# Nanobody design review: YlbF family regulator

The target is a YlbF family regulator from the Terrabacteria group, possibly a single domain of the protein.

Target sequence: MSIEDYSTELIKTAKELKELAFEYKKARADYSQALNGLITLIHKASLAGDKASFDNKIPKLLETQFKDEAAMLIKQFHGSQALYKGLEEVLKAYQAHISGIQSVIKYNLSGEIAEATKHKYGGN

Starting nanobody (VHH): QVQLVESGGGVVQAGGSLRLSCAASGSFIHILKMAWYRQAPGNVRRLVAAIYSSSGSTNYEDSVRGRFTISRDNAENTVSLQMNSLKPEDTAIYYCNVKLLAYGGASLEYSWGQGTQVTVSS

This is the structural model for those sequences.
Amino acid sequence: MSIEDYSTELIKTAKELKELAFEYKKARADYSQALNGLITLIHKASLAGDKASFDNKIPKLLETQFKDEAAMLIKQFHGSQALYKGLEEVLKAYQAHISGIQSVIKYNLSGEIAEATKHKYGGN
Amino acid sequence: QVQLVESGGGVVQAGGSLRLSCAASGSFIHILKMAWYRQAPGNVRRLVAAIYSSSGSTNYEDSVRGRFTISRDNAENTVSLQMNSLKPEDTAIYYCNVKLLAYGGASLEYSWGQGTQVTVSS
Repeated sequence: MSIEDYSTELIKTAKELKELAFEYKKARADYSQALNGLITLIHKASLAGDKASFDNKIPKLLETQFKDEAAMLIKQFHGSQALYKGLEEVLKAYQAHISGIQSVIKYNLSGEIAEATKHKYGGN
Repeated sequence: QVQLVESGGGVVQAGGSLRLSCAASGSFIHILKMAWYRQAPGNVRRLVAAIYSSSGSTNYEDSVRGRFTISRDNAENTVSLQMNSLKPEDTAIYYCNVKLLAYGGASLEYSWGQGTQVTVSS
């Protein structure tokens, strides 16, 4: 693979990383929004004093007058969490790939500089 | 896991219009990008248009910019390509493509449709 091929791959990977980062930020925002909405419904449904944990209170909302709003928020909460957690791992892989490509390019350029220097001084 | 169903291909006269549609179904966490590619006989498959799910950003091949419009309908799992002012050079097999995050995956997956033929006659 040529240095030009590695540079093309770097640009492609960086462009994808930018879009993935946008998706991640949105998924975190959607998660926070759903979390706050569920906390609000827990209070409206008088479940704040319930001994159950937050996770165990969530399905109880489906047995209240807020069931339709709760169902929507529960879907968003779990869906956005699965998304941002999955994207965390994908982002790590993309950043490692970019670092690897950059190291290969840097090594090859160092070799090209050394070869050019040899031509300048070697003439045998 | 993921199935892509394309529709809307056919034969049309130059200057005409067609609308391609692609519906994604199956098991996945999220579709991150939906795209149309095309492959003319003897050529490699090339990107025509893409749309990113959350940002809504679009990308078009230069030769179709201003004539083709990629869009998503109210369901994020369906993508359309409105093709106006069609030219004989647009004749190709058009493929739907999605980039998605699958359940249990720490990596992105790509899925392809079977393709739909578009033929533009002079």

The site spans two helical stretches of the target. One carries acidic Glu16, Glu19 and Glu23 beside Leu20 and Phe22. The other is largely nonpolar, with Ala82, Leu83, Gly86, Leu87 and Val90 near Glu89 and Tyr94.

All structures and binding outcomes here are computed, not measured. Numbering is sequential along each chain and follows no antibody scheme. Substitutions are always in the binder, and each variant is compared with the template, the best design so far.

## 1. L101Q

Leu101, in the binder's CDR3, rests against target Leu83 and Gly86. With L101Q, predicted binding weakens sharply. No reliable pose emerges, plausibly because a polar amide suits this nonpolar patch poorly.

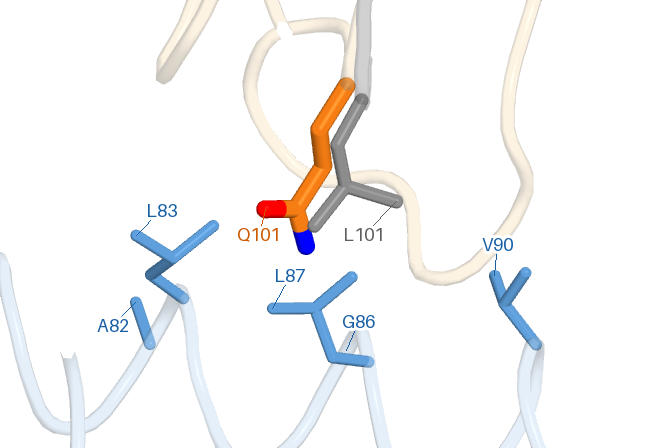
L101Q near target Leu83 and Gly86, with the old side chain gray, the new one orange and target residues blue. Throughout, dashed lines are the polar contacts of just the one model drawn; the discussion ignores those that don't recur across predictions.

## 2. I29Y+L32K+Y52N+S55W

In CDR1, Ile29 touches target Ala82 and Leu83, and Leu32 touches Leu20, Glu23 and Leu87. In CDR2, Tyr52 and Ser55 meet target Glu19, with Ser55 also against Phe22. My guess from the prediction is that this set greatly weakens binding. The complex cannot be modelled confidently. A lysine among the target's leucines is one possible cause.

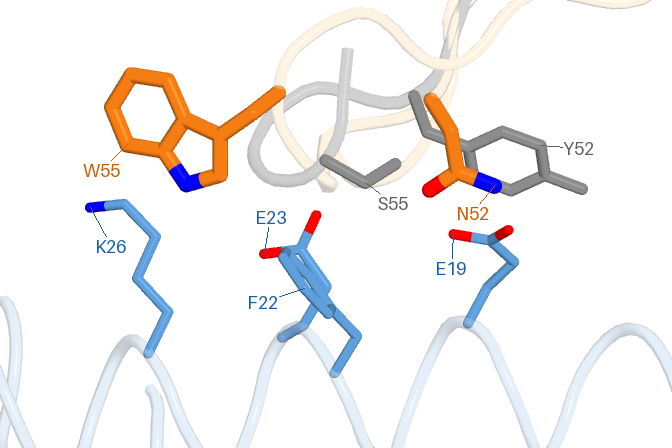
S55W+Y52N laid onto the template's pose, near target Glu19 and Phe22.

## 3. I29L+S54A+S55R+A106Y

Binder Ile29 touches target Ala82 and Leu83, and Ala106 touches Glu89. Ser54 and Ser55 hydrogen-bond to target Glu23 and Glu19, respectively. The combination appears to improve predicted binding, and it becomes the template.

Arg55 forms a salt bridge with target Glu19, and Tyr106 covers Gly86 as well as Glu89. Leu29 keeps the same partners. Ala54 retains the backbone hydrogen bond to target Glu23, and binder Ser53 gains one. Charge pairing and broader coverage may both help, though neither is isolated.

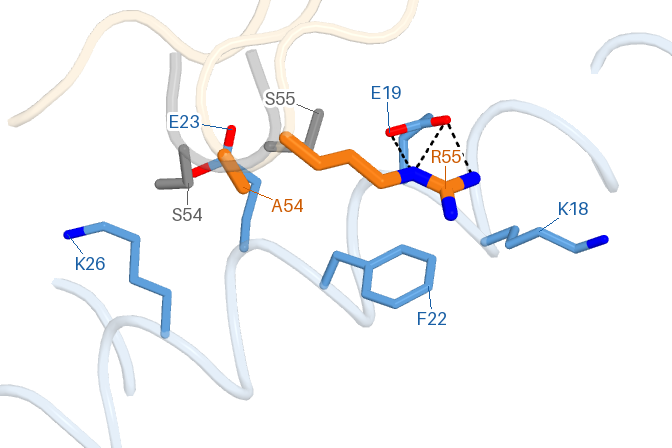
S54A+S55R beside target Glu19, Phe22 and Glu23.

## 4. Y52L+R55H+G105F

Binder Tyr52 and Arg55 both engage target Glu19, while Gly105 grazes Gly86. In this variant, the binder's predicted hold is much weaker. There is no dependable pose to interpret, but mostly neutral histidine is probably a poor replacement in the salt bridge.

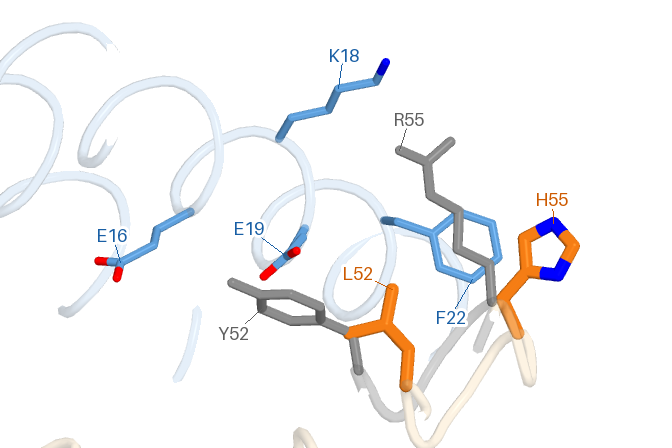
R55H+Y52L near target Glu16, Glu19 and Phe22.

## 5. Y52R

The ring of binder Tyr52 lies against target Glu19. For variant Y52R, the prediction is a loss in affinity. Arg52 adds a salt bridge to Glu19, but the bridge from binder Lys33 to target Glu16 disappears, as do the contacts of Leu32 with target Leu87 and Ser53 with Glu23. The new charge pair seems to cost more nearby than it returns.

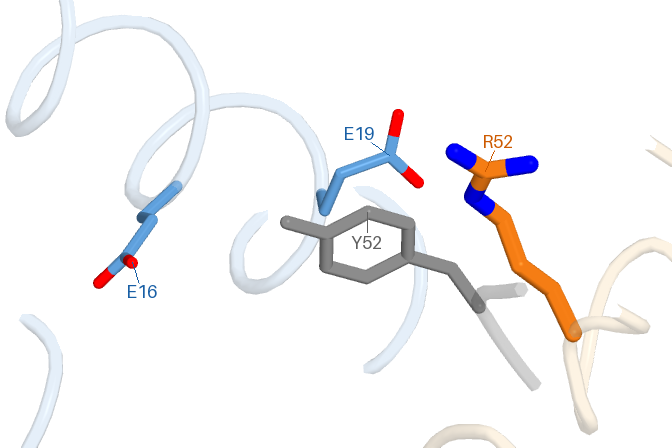
Y52R beside target Glu16 and Glu19.

## 6. S57R+Y106V+L108I

Binder Ser57 hydrogen-bonds to target Glu19, Tyr106 covers Gly86 and Glu89, and Leu108 meets Val90 and Tyr94. With these substitutions, modelled binding weakens. Arg57 pairs with target Glu19 and Ile108 adds Leu20, but Val106 only brushes Val90, and binder Leu32, Lys33 and Leu101 lose contacts. Removing the broad tyrosine ring may outweigh the gains.

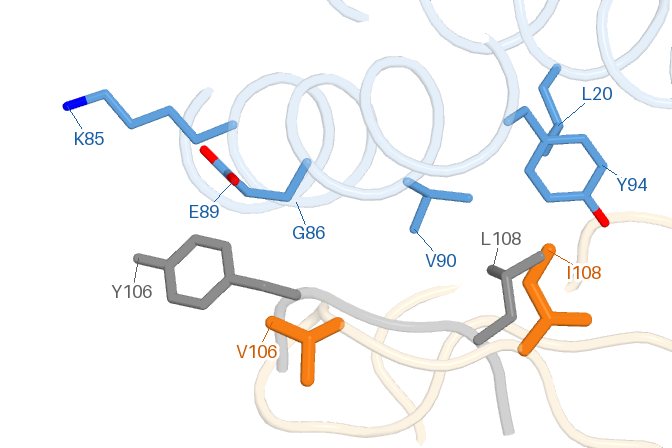
L108I+Y106V near target Leu20, Glu89, Val90 and Tyr94.

## 7. L101S+Y106H+Y110M

Binder Leu101 and Tyr106 share target Gly86, while Tyr110 has no lasting partner. My reading of the prediction is that this set weakens binding. Ser101 touches target Leu83, and His106 meets Lys85 and forms a backbone hydrogen bond with Gly86. Binder Leu29 leaves target Ala82 and Leu83 for Gly79, suggesting a less favorable seating on the nonpolar helix.

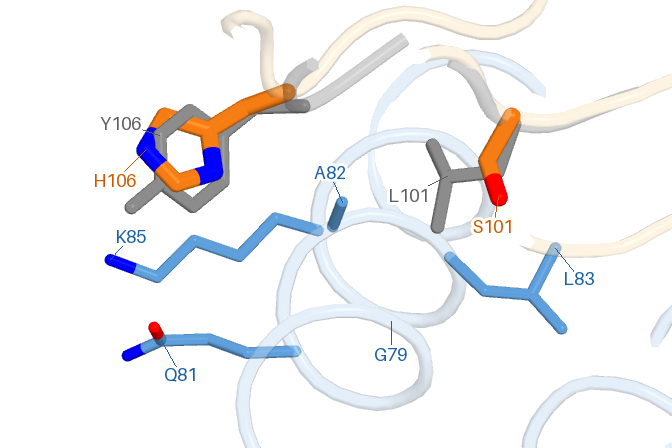
Y106H+L101S near target Leu83 and Lys85, with the old binder laid onto the new pose.

## 8. K99T

Lys99, in CDR3, forms a salt bridge with target Glu16 and a hydrogen bond with Tyr94. K99T appears to improve computed binding and is carried forward.

Thr99 makes no persistent target contact, but binder Tyr52 gains a hydrogen bond to Glu16. Binder Lys33 already pairs with that glutamate, so a second lysine may not repay the cost of shedding its water. The contacts alone do not settle this.

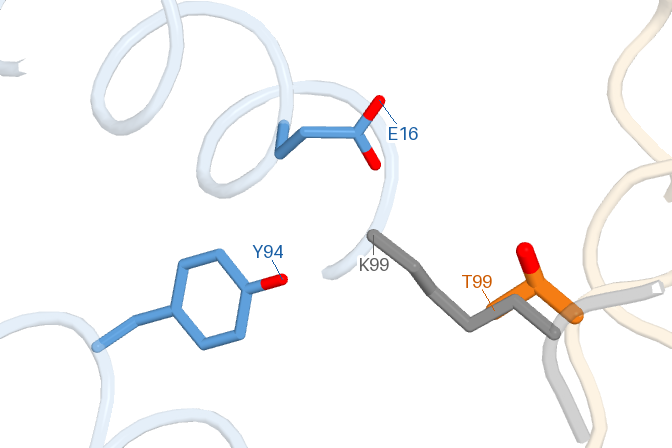
K99T with target Glu16 and Tyr94.

## 9. L32I+A54S+R55G+L100Y

Binder Leu32 touches target Glu23 and Leu87, Ala54 meets Phe22, Glu23 and Lys26, and Arg55 pairs with Glu19. Leu100 has no regular partner. In this variant, the binder's modelled hold is weaker. Ser54 adds a hydrogen bond to target Glu23, but Ile32 and Gly55 hardly reach the target, and Tyr100 stays unengaged. Lost packing and lost salt bridges to Glu19 and Glu16 are likely contributors.

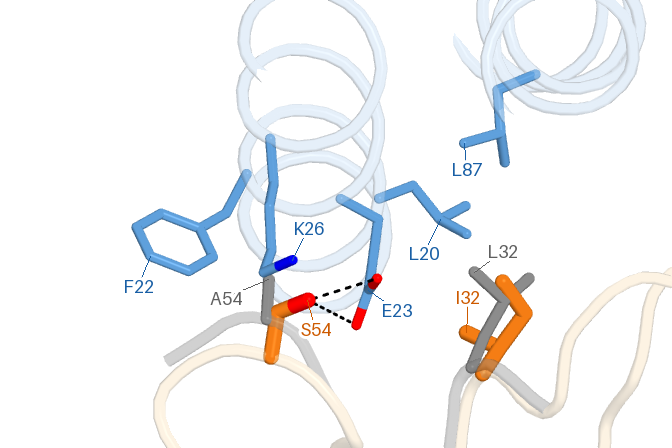
A54S+L32I near target Phe22, Glu23 and Leu87.

## 10. L32D+Y106W+S107L

Binder Leu32 sits against target Glu23 and Leu87, Tyr106 covers Gly86 and Glu89, and Ser107 skims Val90. The computed result for this variant is a large loss in affinity. No convincing pose is found. Aspartate could be repelled by target Glu23, although the bulkier CDR3 residues may also matter.

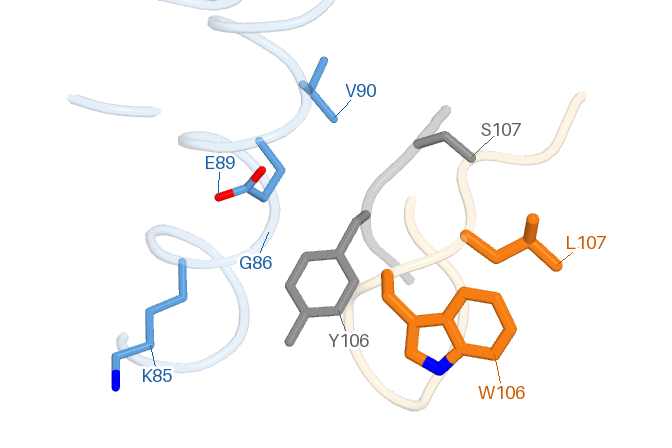
Y106W+S107L laid onto the template's pose, near target Gly86, Glu89 and Val90.

## 11. Y52W+S57A+Y110Q

Binder Tyr52 hydrogen-bonds to target Glu16 and leans on Glu19, Ser57 hydrogen-bonds to Glu19, and Tyr110 grazes Tyr94. With these substitutions, predicted binding improves, and all three enter the template.

Trp52 spreads across target Glu19, Leu20 and Glu23, while Ala57 and Gln110 make little or no contact. The larger aromatic surface is the likeliest explanation, but it is not tested alone.

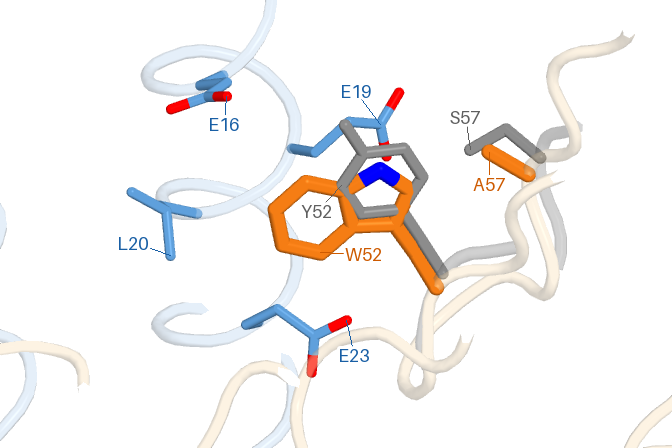
Y52W+S57A beside target Glu16, Glu19, Leu20 and Glu23.

## 12. S53R+L101F+L108I

Binder Ser53 has a backbone hydrogen bond to target Glu23, Leu101 touches Gly86, and Leu108 meets Leu20, Val90 and Tyr94. I expect from the model that this set weakens binding. Arg53 bridges to target Glu23 and Asp30 but approaches positively charged Lys26. Phe101 adds target Leu83, whereas Ile108 keeps only Val90. Repulsion and reduced packing at 108 may outweigh the additions.

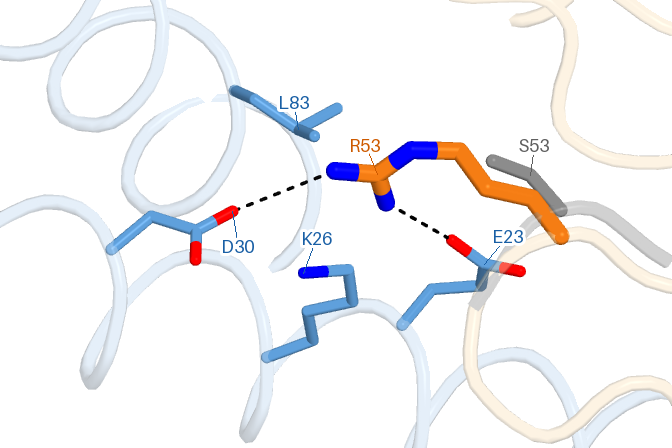
S53R among target Glu23, Lys26 and Asp30.

## 13. L29F+R55P+Y106F

Binder Leu29 touches target Ala82 and Leu83, Arg55 engages Glu19 and Phe22, and Tyr106 meets Glu89. The combination appears to impair predicted binding severely. Both phenylalanines keep those partners, but Pro55 touches target Lys26 instead. Losing the salt bridge and constraining the CDR2 backbone are plausible causes.

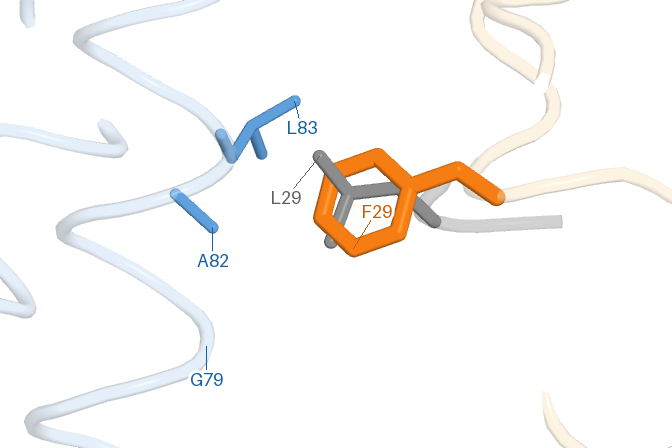
L29F near target Gly79, Ala82 and Leu83.

## 14. L29F+S53M+L101Q+S107R

Binder Leu29 and Leu101 cover target Ala82, Leu83 and Gly86 between them, Ser53 bonds to Glu23, and Ser107 brushes Val90. In this variant, the binder's predicted hold is far weaker. Met53 and Arg107 preserve the old contacts, and Gln101 lies against target Leu83 and Gly86. Phe29 disengages and binder Leu32 loses target Leu87, so poorer hydrophobic packing may be responsible, despite new contacts from binder His30 and Tyr103.

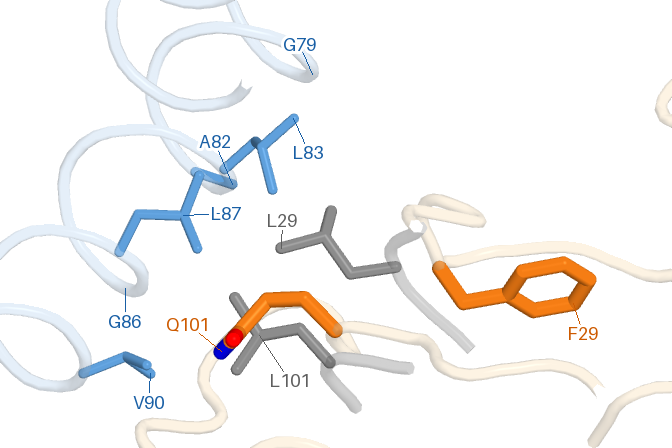
L101Q+L29F near target Ala82, Leu83, Gly86 and Leu87.

## 15. S53G

Ser53, in CDR2, contacts target Glu23 through a backbone hydrogen bond. For variant S53G, the prediction is essentially no change in affinity, and the template keeps serine. Gly53 makes the same bond, which suggests that the serine side chain contributes little.

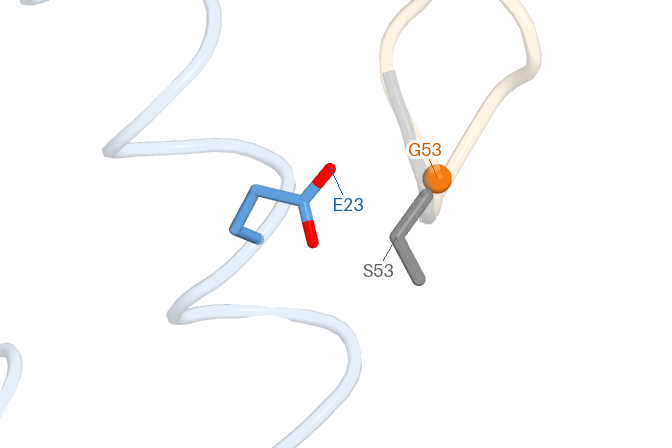
S53G beside target Glu23.

## 16. L29I+S53F+G105A+L108N

Binder Leu29 touches target Ala82 and Leu83, Ser53 bonds to Glu23, Gly105 skims Gly86, and Leu108 meets Leu20, Val90 and Tyr94. With these substitutions, computed binding weakens greatly. Ile29 keeps only target Leu83, Phe53 loses the backbone bond, and Ala105 has no stable contact. Asn108 trades its packing for a hydrogen bond to target Tyr94, probably a poor exchange in hydrophobic surroundings.

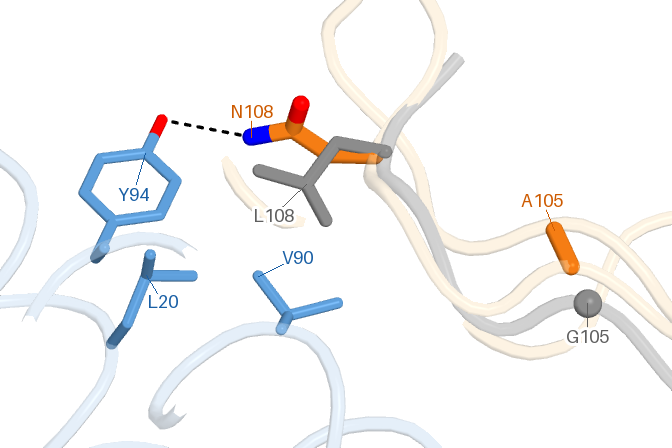
L108N+G105A near target Leu20, Val90 and Tyr94.

## 17. L101G

Binder Leu101 rests on target Gly86. My guess, following the prediction, is that L101G weakens binding. Gly101 only grazes target Leu83, and binder Leu29 loses Ala82 and Leu83. The leucine probably fills the space over the target's glycine and helps keep CDR1 seated.

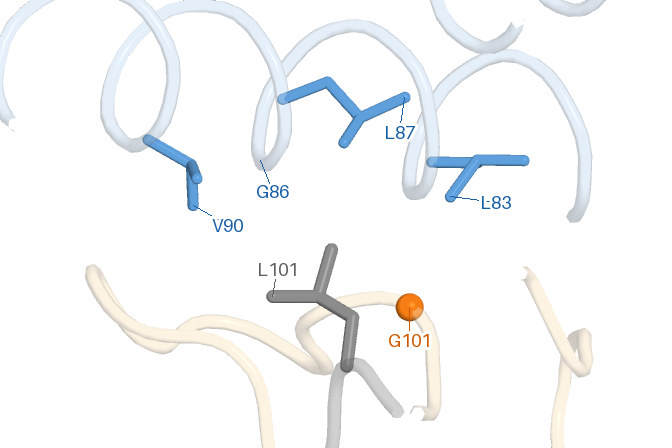
L101G near target Leu83, Gly86 and Leu87.

## 18. W52Y+A54L+L101S+Y106L

Binder Trp52 spans target Glu19, Leu20 and Glu23, Ala54 meets Glu23 and Lys26, Leu101 touches Gly86, and Tyr106 touches Glu89. The set appears to impair modelled binding heavily. The pose is too uncertain to assign a cause, though crowding at 54 and smaller side chains elsewhere could both contribute.

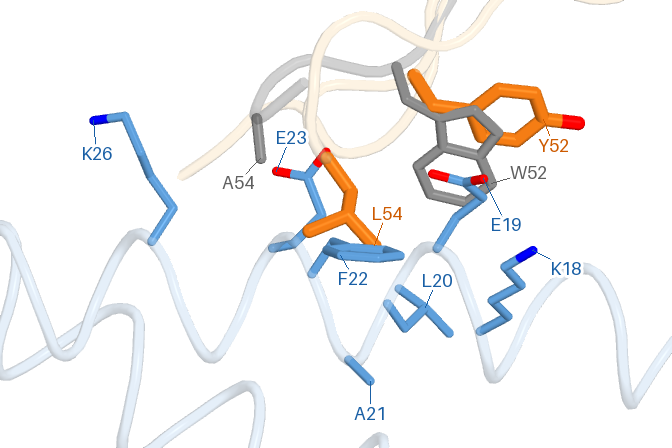
W52Y+A54L laid onto the template's pose, near target Glu19, Leu20, Glu23 and Lys26.

## What the target asks of a binder

The best design is variant 11, which carries I29L+Y52W+S54A+S55R+S57A+K99T+A106Y+Y110Q. It is predicted to bind far better than the starting nanobody, and its interface is modelled with confidence.

Final sequence: QVQLVESGGGVVQAGGSLRLSCAASGSFLHILKMAWYRQAPGNVRRLVAAIWSARGATNYEDSVRGRFTISRDNAENTVSLQMNSLKPEDTAIYYCNVTLLAYGGYSLEQSWGQGTQVTVSS

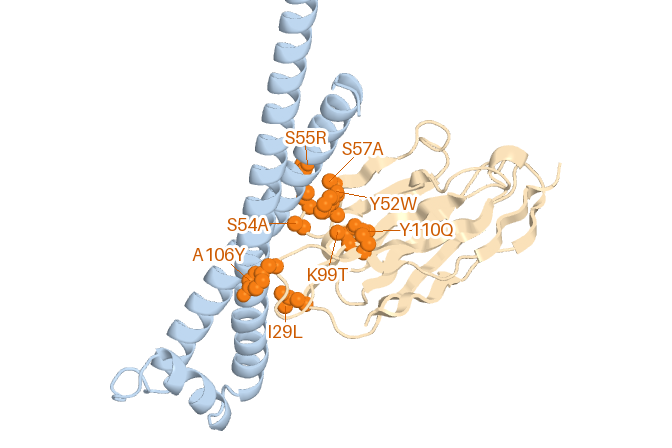
The final complex, with the target pale blue, the binder pale orange and side chains that differ from the start as orange spheres.

Against the target's acidic helix, the predictions favor a broad aromatic at binder position 52, small residues at 53 and 54 that preserve backbone bonds to Glu23, and salt bridges from Arg55 to Glu19 and Lys33 to Glu16. More positive charge is not automatically useful: arginine at 52 is predicted to weaken binding, and threonine is preferred to lysine at 99.

Along the nonpolar helix, they favor binder leucines at 29, 32, 101 and 108, with Tyr106 against target Glu89. Leu101 has the most direct support, since glutamine and glycine each fare worse as single substitutions. The other preferences on this helix rest on combined changes and are less certain. The predictions argue against putting polar or charged side chains at these leucine positions, shrinking 106, or giving up Arg55.